The starting design is a 72-residue helical minibinder that rests its first and third helices against a VapC9 PIN-like domain-containing protein from Nitrososphaerota.

Target sequence: MKVLFDASFLMLSAELGKDLISLAEDAIGEKIEPYILCDSIEELKAISKHRGKRASLAKVALKLAEKMTLIKLDLEEALEVDEKLLRASRMHGLILATIDSKLMKKARETGIPVLSVGRGLKIRLEGIIP

Starting binder sequence: SEIRDRTRFVELLARFFGESPRLARLIEEMRSLIRRIREARADGDSEEARRLLRELKEVYQRFLEAVAESDQ

Computed backbone of the complex, before any changes:
């Protein structure tokens, strides 16, 4: 199962001190092949340059991302990262993993399957799974 | 389970941050707390398990502070 993770999902994992990817694999019953945009790495790097707890969480999130397959979406560098996530998910047949409700809504509206974490860390998998 | 997910995460931290003696000590504190939580659950002592889980979360916050300090 190929999944594209955004920065918000990794930041939540770091915040909770829990391996949310493994939790998702257990709930779905399938192995996850993790992907991440280069743009999402850059978002995490920008956060990590600040001071305080949020920067520390971003440093941990960057380490979680080290094993992921990078996607560079060069064609539309002017697009916001959320729009790049949606485009990359469609182009590569990826499930989009996010906790951002605005991005989840856009993914549902455009037929992109979504992996999310709900209340009580309940894994939700929505849409037509490729 | 929650404790399994936290165990997996602490082992990831050990892999990525184990070079720093300070961070390594905090990771070992978290490992010790995880073992004690499992023992408390096996003994049916849910109050002790809850107390230890709060302590584990506090040690993790100290780990995050230490990560920020090591980068200066």
């Amino acid at each position: 199962m190929k999944v594209l993770f955004d920065a918000s999902f990794l930041m939540l994992s770091a915040e909770l001190g829990k391996d949310l990817i493994s939790l998702a694999e257990d709930a779905i019953g399938e192995k996850i092949e993790p992907y991440i945009l280069c743009d999402s790495i850059e978002e995490l790097k920008a956060i990590s340059k600040h001071r305080g707890k949020r920067a520390s969480l971003a440093k941990v999130a960057l380490k979680l991302a080290e094993k992921m397959t990078l996607i560079k979406l060069d064609l539309e560098e002017a697009l916001e990262v959320d729009e790049k996530l949606l485009r990359a998910s469609r182009m590569h047949g990826l499930i989009l993993a996010t906790i951002d409700s605005k991005l989840m809504k856009k993914a549902r509206e455009t037929g992109i399957p979504v992996l999310s974490v709900g209340r009580g860390l309940k894994i939700r998998l929505e849409g037509i799974i490729p | 389970s929650e404790i399994r997910d936290r165990t997996r995460f602490v082992e990831l931290l050990a892999r990525f941050f184990g070079e720093s003696p300070r961070l390594a000590r905090l990771i070992e504190e978290m490992r010790s707390l995880i073992r004690r939580i499992r023992e408390a659950r096996a003994d049916g002592d849910s109050e002790e398990a809850r107390r230890l889980l709060r302590e584990l979360k506090e040690v993790y916050q100290r780990f995050l502070e230490a990560v920020a300090e090591s980068d200066q």

All complexes here are computed models, and the binding outcomes are predicted from them rather than measured.

Binder helix 1 runs past target K18, D19, L23 and D26, and sets F9 between the target's G17–K18 loop and its helical residues V60 and L64. Binder helix 3 meets a basic stretch around target K53 and K59. Each variant is made from, and compared with, the best design so far, called the template. Mutations carry forward only when a variant becomes the template.

## Variant 1: E2I/F9L

Binder E2 forms a salt bridge with target K18, while F9 lies against target G17, K18, V60 and L64. The E2I/F9L variant shows poorer predicted binding. I2 still touches K18 but cannot pair with its charge, and L9 no longer reaches V60. Either loss could be responsible.

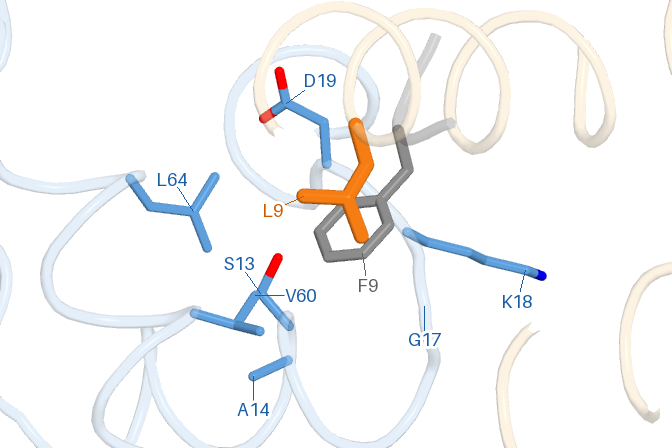
F9L is shown near target G17, K18, V60 and L64, with the old side chain gray, the new one orange and target residues blue. Here and below, any dashes link polar atoms that lie close in one sampled model; a bond that most other predictions lack is treated as absent in the text.

## Variant 2: L12V

Binder L12, in helix 1, rests against target D19. The computed verdict on L12V is that it destabilizes binding. Valine leaves D19 and only grazes target L64, so its shorter reach may be the problem.

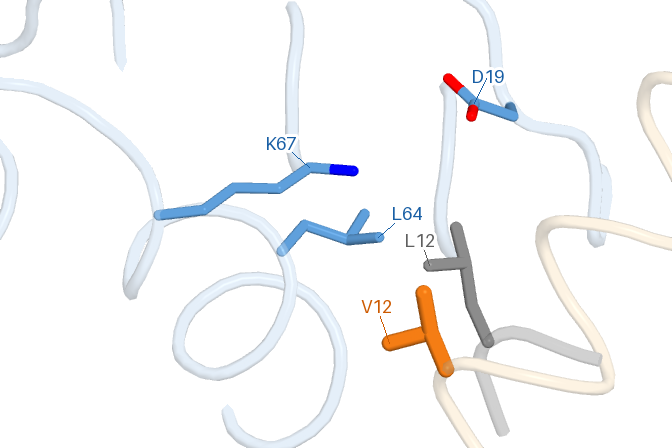
L12V is shown with target D19, L64 and K67.

## Variant 3: R4E

Binder R4, in helix 1, forms a salt bridge with target D26. Set against the template, R4E is predicted to be a stronger binder, and it becomes the new template. E4 makes no lasting target contact, and a backbone hydrogen bond between binder D5 and target D19 disappears. These contacts do not explain the gain.

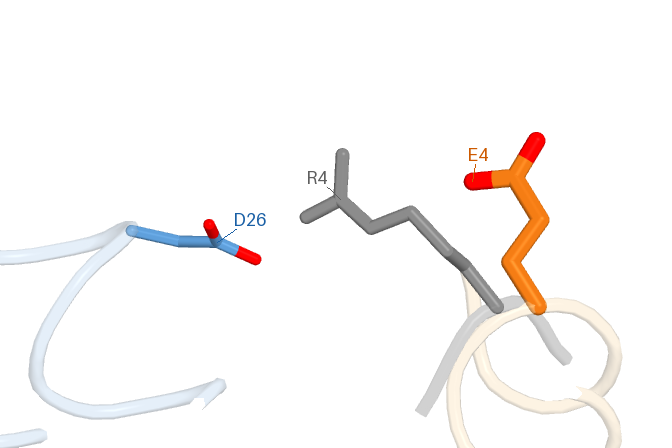
R4E is shown with target D26.

## Variant 4: L12V

In the R4E template, binder L12 still touches target D19. Here L12V is expected to make the binder far less sticky toward the target. The model cannot place the variant reliably, so its contacts are unknown.

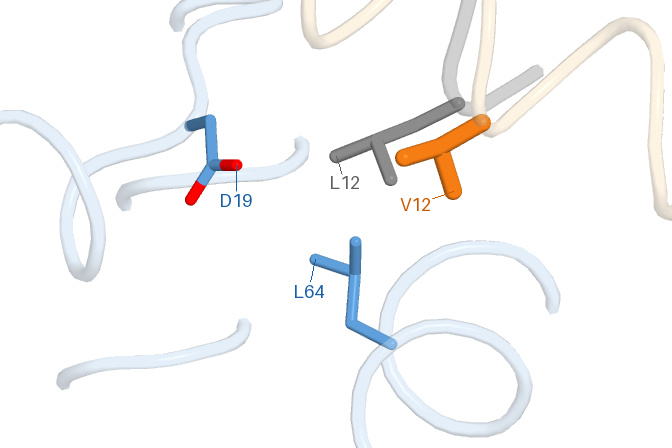
L12V is shown beside target D19 and L64.

## Variant 5: A68D

Binder A68, in helix 3, hydrogen-bonds through its backbone to target K59. The A68D variant shows better predicted binding, making the template R4E/A68D. D68 forms salt bridges with target R51 and K59 and hydrogen-bonds to the backbone of target G52, while its own backbone bonds to target S56. A carboxylate probably suits this basic patch by supplying charge and acceptors that a methyl group lacks.

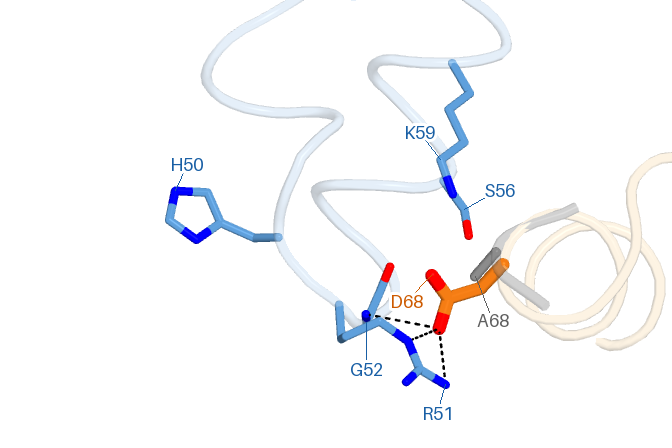
A68D is shown among target R51, G52, S56 and K59.

## Variant 6: L12V

Binder L12 also contacts target D19 in the R4E/A68D template. L12V is computed to be strongly destabilizing for binding. V12 merely brushes target L64, and binder D68 loses its salt bridge to target K59. Valine's short reach and lower helix propensity may explain its cost in all three backgrounds.

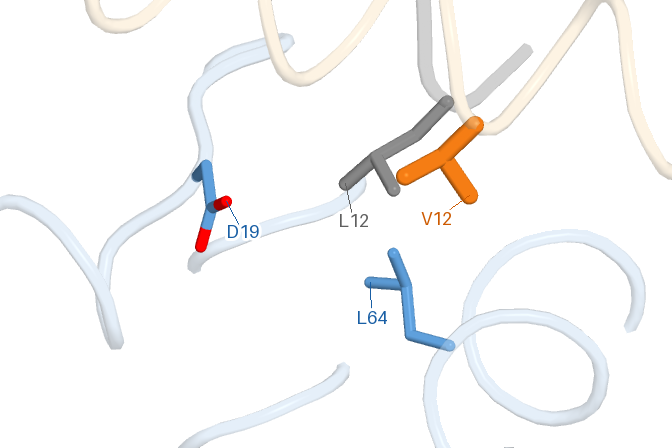
L12V is shown near target D19 and L64.

## Variant 7: F16D/Y60L

Binder F16 lies against target K63 and L64, while binder Y60 touches target A14 and G17 and hydrogen-bonds to the A14 backbone. F16D/Y60L is predicted to be a much weaker binder than the template. No dependable arrangement emerges. Losing aromatic packing or the tyrosine hydroxyl could matter, but the two mutations cannot be separated.

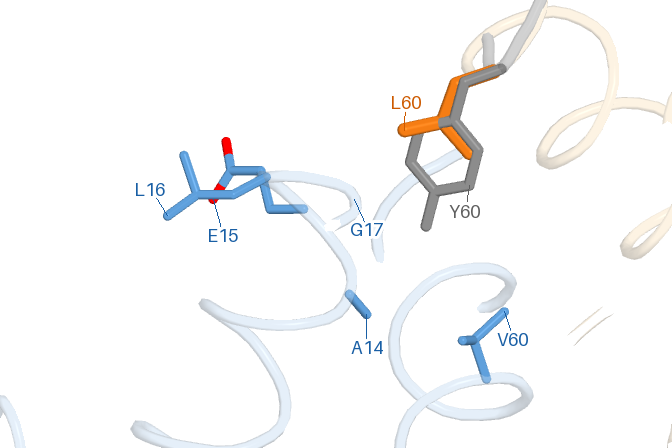
Y60L is shown with target A14, G17 and V60.

## Variant 8: L64G

Binder L64, in helix 3, sits against target S56 and L57, with a backbone hydrogen bond to S56. L64G renders the modelled binder far less sticky. Its position on the target becomes uncertain, plausibly because glycine removes the packing side chain and loosens the helix.

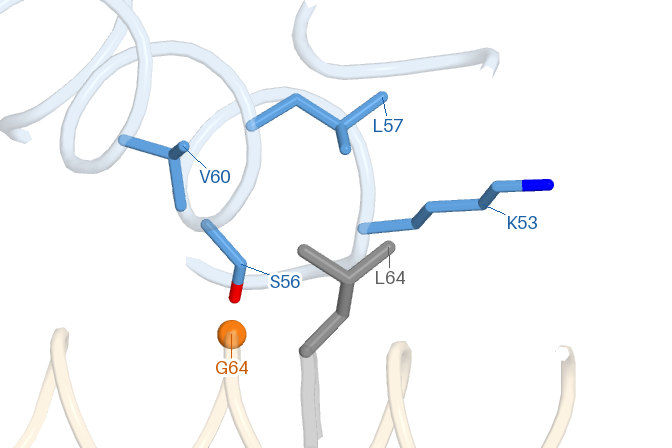
L64G is shown with target K53, S56, L57 and V60.

## Variant 9: L13D/L64Y

Binder L13 lightly touches target V60, and binder L64 contacts target S56 and L57. The L13D/L64Y variant shows much poorer predicted binding. It has no reliable placement. Aspartate may put a charge in nonpolar surroundings, or tyrosine may crowd the interface, but neither effect is isolated.

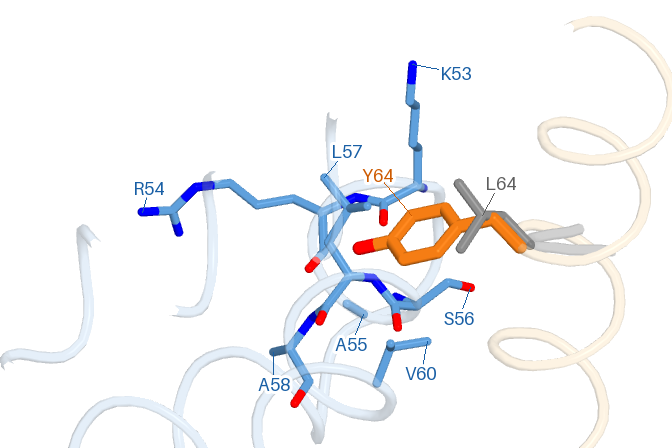
L64Y is shown near target K53, S56 and L57, with the variant laid onto the earlier design's pose.

## Variant 10: F9M

Binder F9 now contacts target G17, K18, D19, V60 and L64. The computed verdict on F9M is a large destabilization of binding. Methionine keeps G17, K18 and L64 but misses D19 and V60. Leucine also missed V60, suggesting that the broad, rigid ring is better at spanning the target's loop and helix.

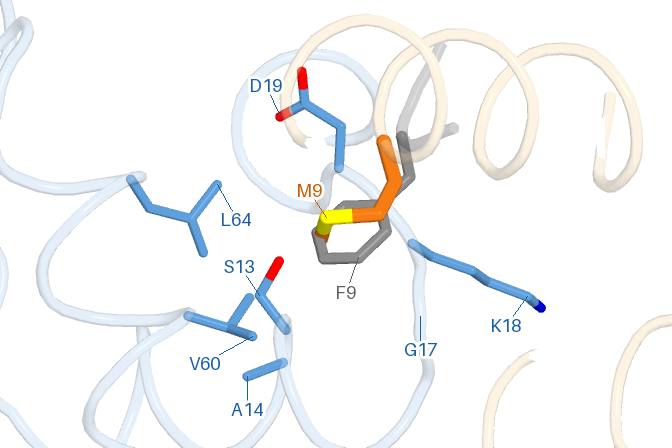
F9M is shown among target G17, K18, D19, V60 and L64.

## Variant 11: D5E/R6Q

Binder D5 touches target K18 and L23, near the like charge of target D26. Binder R6 lies along K18 and hydrogen-bonds to the backbone of target L16. Against the template, D5E/R6Q is predicted to bind far more weakly. E5 leaves K18 but stays near D26, and Q6 loses the hydrogen bond. Either change may contribute.

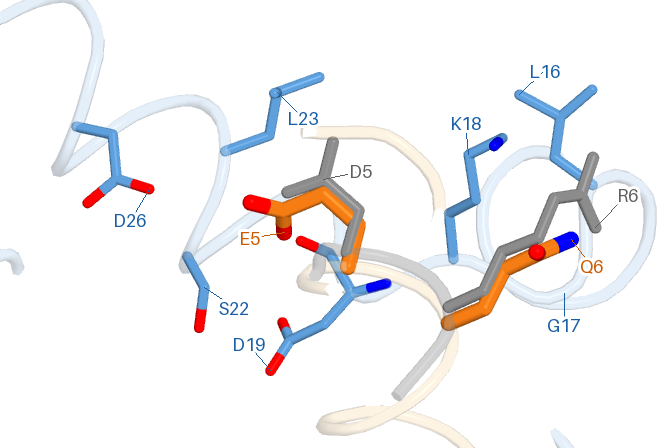
D5E/R6Q is shown with target L16, K18, L23 and D26.

## Variant 12: F16I

Binder F16, in helix 1, covers target K63 and L64. F16I is expected to leave the binder less sticky. Isoleucine retains only K63, and binder F9 loses target V60. The smaller, branched side chain probably covers this helical surface less well.

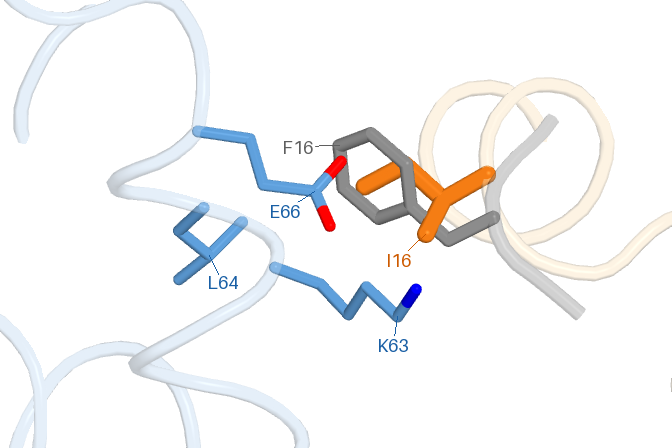
F16I is shown with target K63, L64 and E66.

## Variant 13: E2D

Binder E2 both rests against target K18 and pairs with its charge. The E2D variant shows essentially unchanged predicted binding, so the template stays. D2 gives up the packing but keeps the salt bridge, suggesting that length matters little while the charges pair.

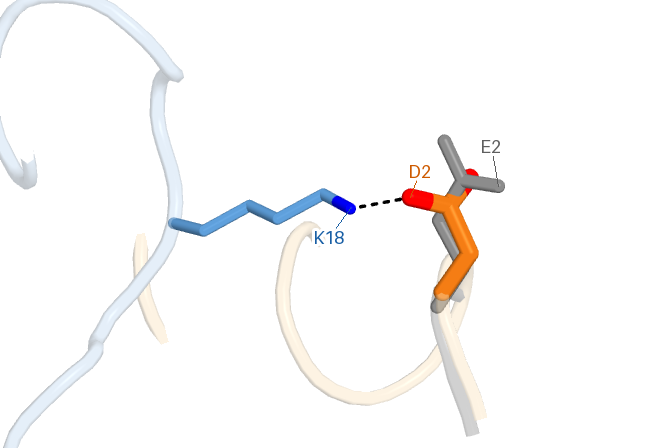
E2D is shown with target K18.

## Variant 14: V67A

Binder V67, in helix 3, fits against target S56 and K59. V67A is computed to destabilize binding severely. Alanine scarcely reaches either residue, so valine's extra methyl groups appear to supply important packing, even against polar neighbors.

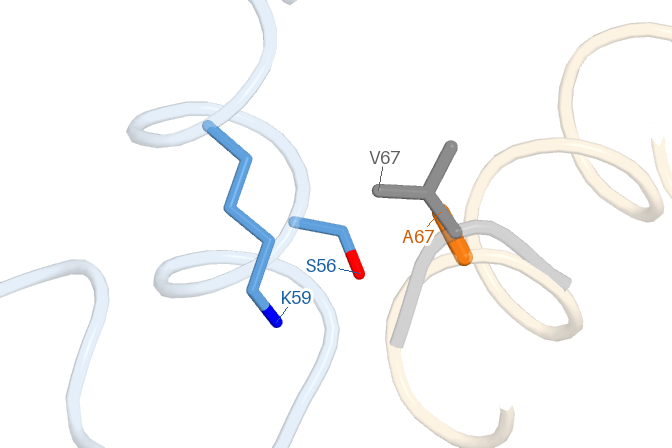
V67A is shown with target S56 and K59.

## Variant 15: E2H

E2H replaces the binder glutamate that pairs with target K18. Compared with the template, it is predicted to be a weaker binder. H2 hydrogen-bonds to K18 and reaches target L121, while binder D68 loses its pairing with target K59. In this background, the new contacts apparently do not repay the lost salt bridges.

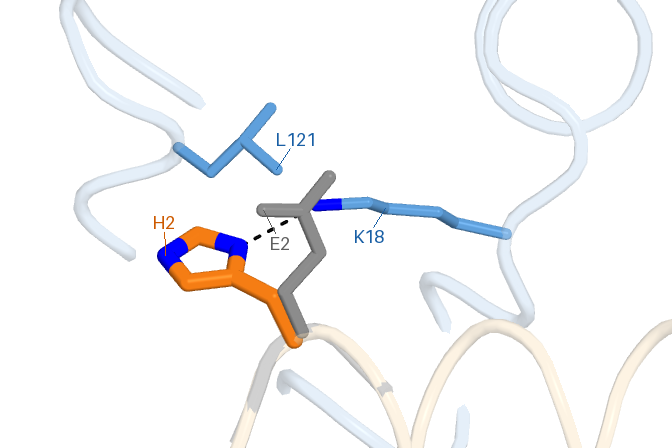
E2H is shown with target K18 and L121.

## Variant 16: E2H/D5A

Binder E2 pairs with target K18, and binder D5 touches target K18 and L23 close to target D26. E2H/D5A renders the modelled binder stickier, and both mutations join the template. H2 hydrogen-bonds to K18 and nestles against target K18, L23 and L121. A5 touches L23 and makes a backbone-to-backbone hydrogen bond with target D19.

Because E2H alone is unfavorable, D5A makes the difference when histidine is present. It probably relieves repulsion from D26 and leaves room for the histidine ring. Its effect alone is untested.

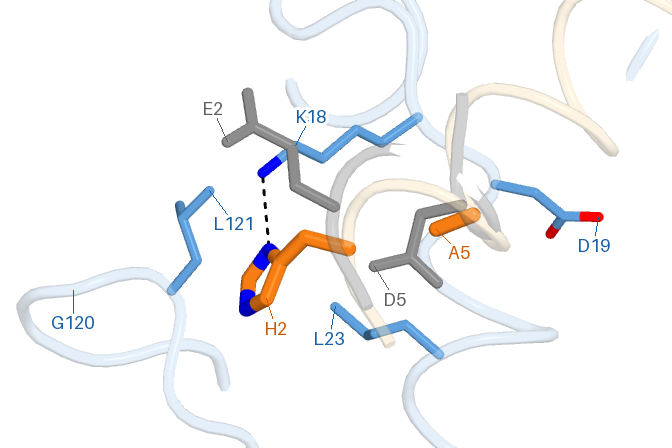
E2H/D5A is shown with target K18, D19, L23 and L121.

## Variant 17: F9S/D71W

Binder F9 contacts target A14, G17, K18, V60 and L64, while binder D71 forms a salt bridge with target K59. The F9S/D71W variant shows far poorer predicted binding. S9 touches K18 and hydrogen-bonds to the G17 backbone but loses the ring's other contacts. W71 meets K59 without a salt bridge. The F9M result makes the missing ring a likely contributor, although D71W may share the cost.

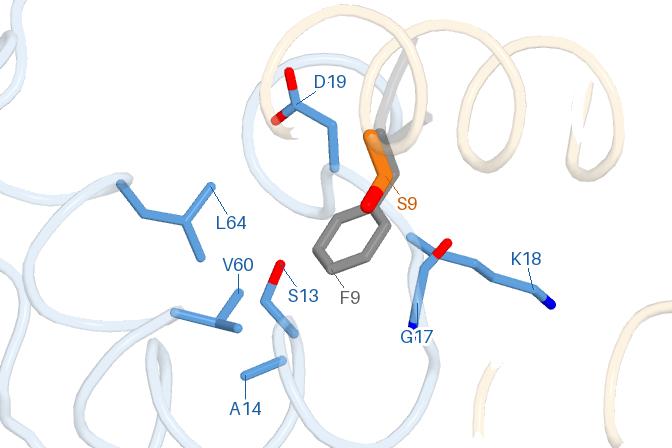
F9S is shown among target A14, G17, K18, V60 and L64.

## Variant 18: Q72M

Q72, at the binder's C-terminus, touches target R51. Q72M is computed to be roughly neutral for binding and is not kept. Methionine finds no steady partner, suggesting that this terminal contact contributes little.

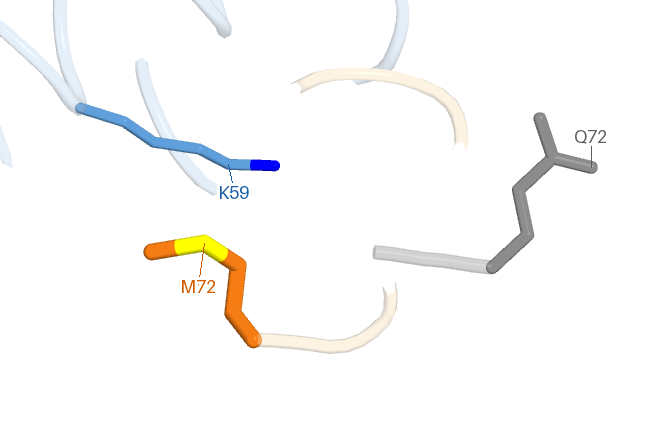
Q72M is shown with target K59, with the old binder laid onto the new pose.

## Variant 19: R6N

Binder R6 hydrogen-bonds to the backbone of target L16 and lies against target K18 despite their like charges. R6N is predicted to bind more weakly than the template. N6 hydrogen-bonds instead to K18 and the backbone of target G17, while binder H2 loses its side-chain contacts with K18. Arginine's reach to L16 may be worth more than relief from repulsion.

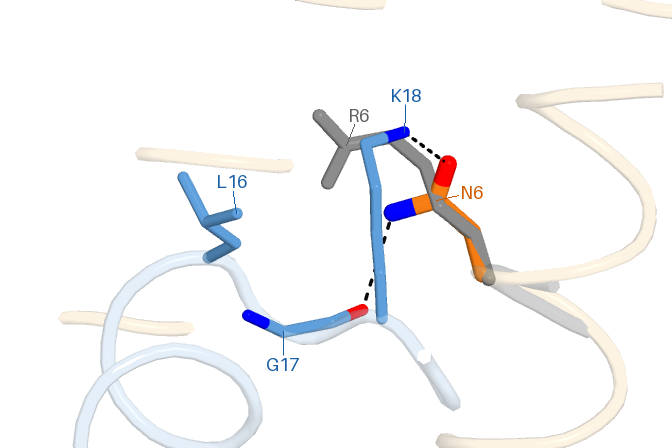
R6N is shown with target L16, G17 and K18.

## The resulting design

The best design is E2H/R4E/D5A/A68D. It is predicted to bind far better than the starting design, and its interface is modelled with confidence.

Final binder sequence: SHIEARTRFVELLARFFGESPRLARLIEEMRSLIRRIREARADGDSEEARRLLRELKEVYQRFLEAVDESDQ

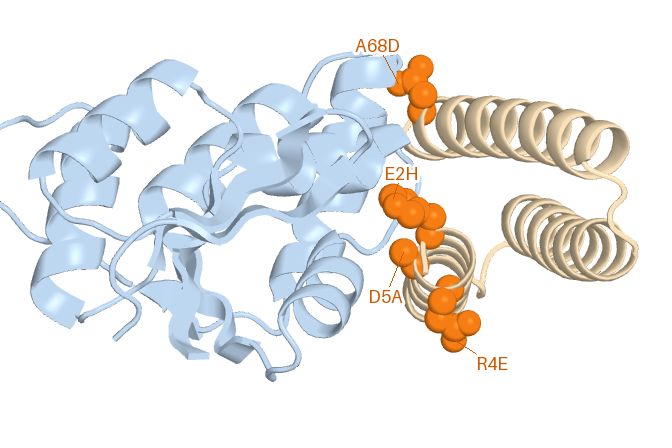
The final complex is shown with the target pale blue, the binder pale orange and the side chains changed by E2H/R4E/D5A/A68D as orange spheres.

## What the target favors

The predictions favor a well-packed nonpolar center. In binder helix 1, this means an aromatic F9 spanning the target's loop and helix, a full-length leucine at 12 and an aromatic F16 against target K63. In helix 3, binder L64 and V67 supply aliphatic bulk around target S56. Binder Y60, L13 and D71 also contribute contacts, although they are changed only in double mutants.

Around this center, the predictions favor aspartate at binder position 68, facing target R51, and a long hydrogen-bond donor, arginine, at 6. Position 2 suits an acid when D5 is present, but histidine together with a small, neutral A5 does better. Glutamate is preferred to arginine at 4 for reasons the contacts do not reveal, and position 72 tolerates methionine. The changes to avoid are trimming the central nonpolar side chains, replacing the rings at 9 and 16, shortening R6, and combining H2 with an acid at 5, close to target D26.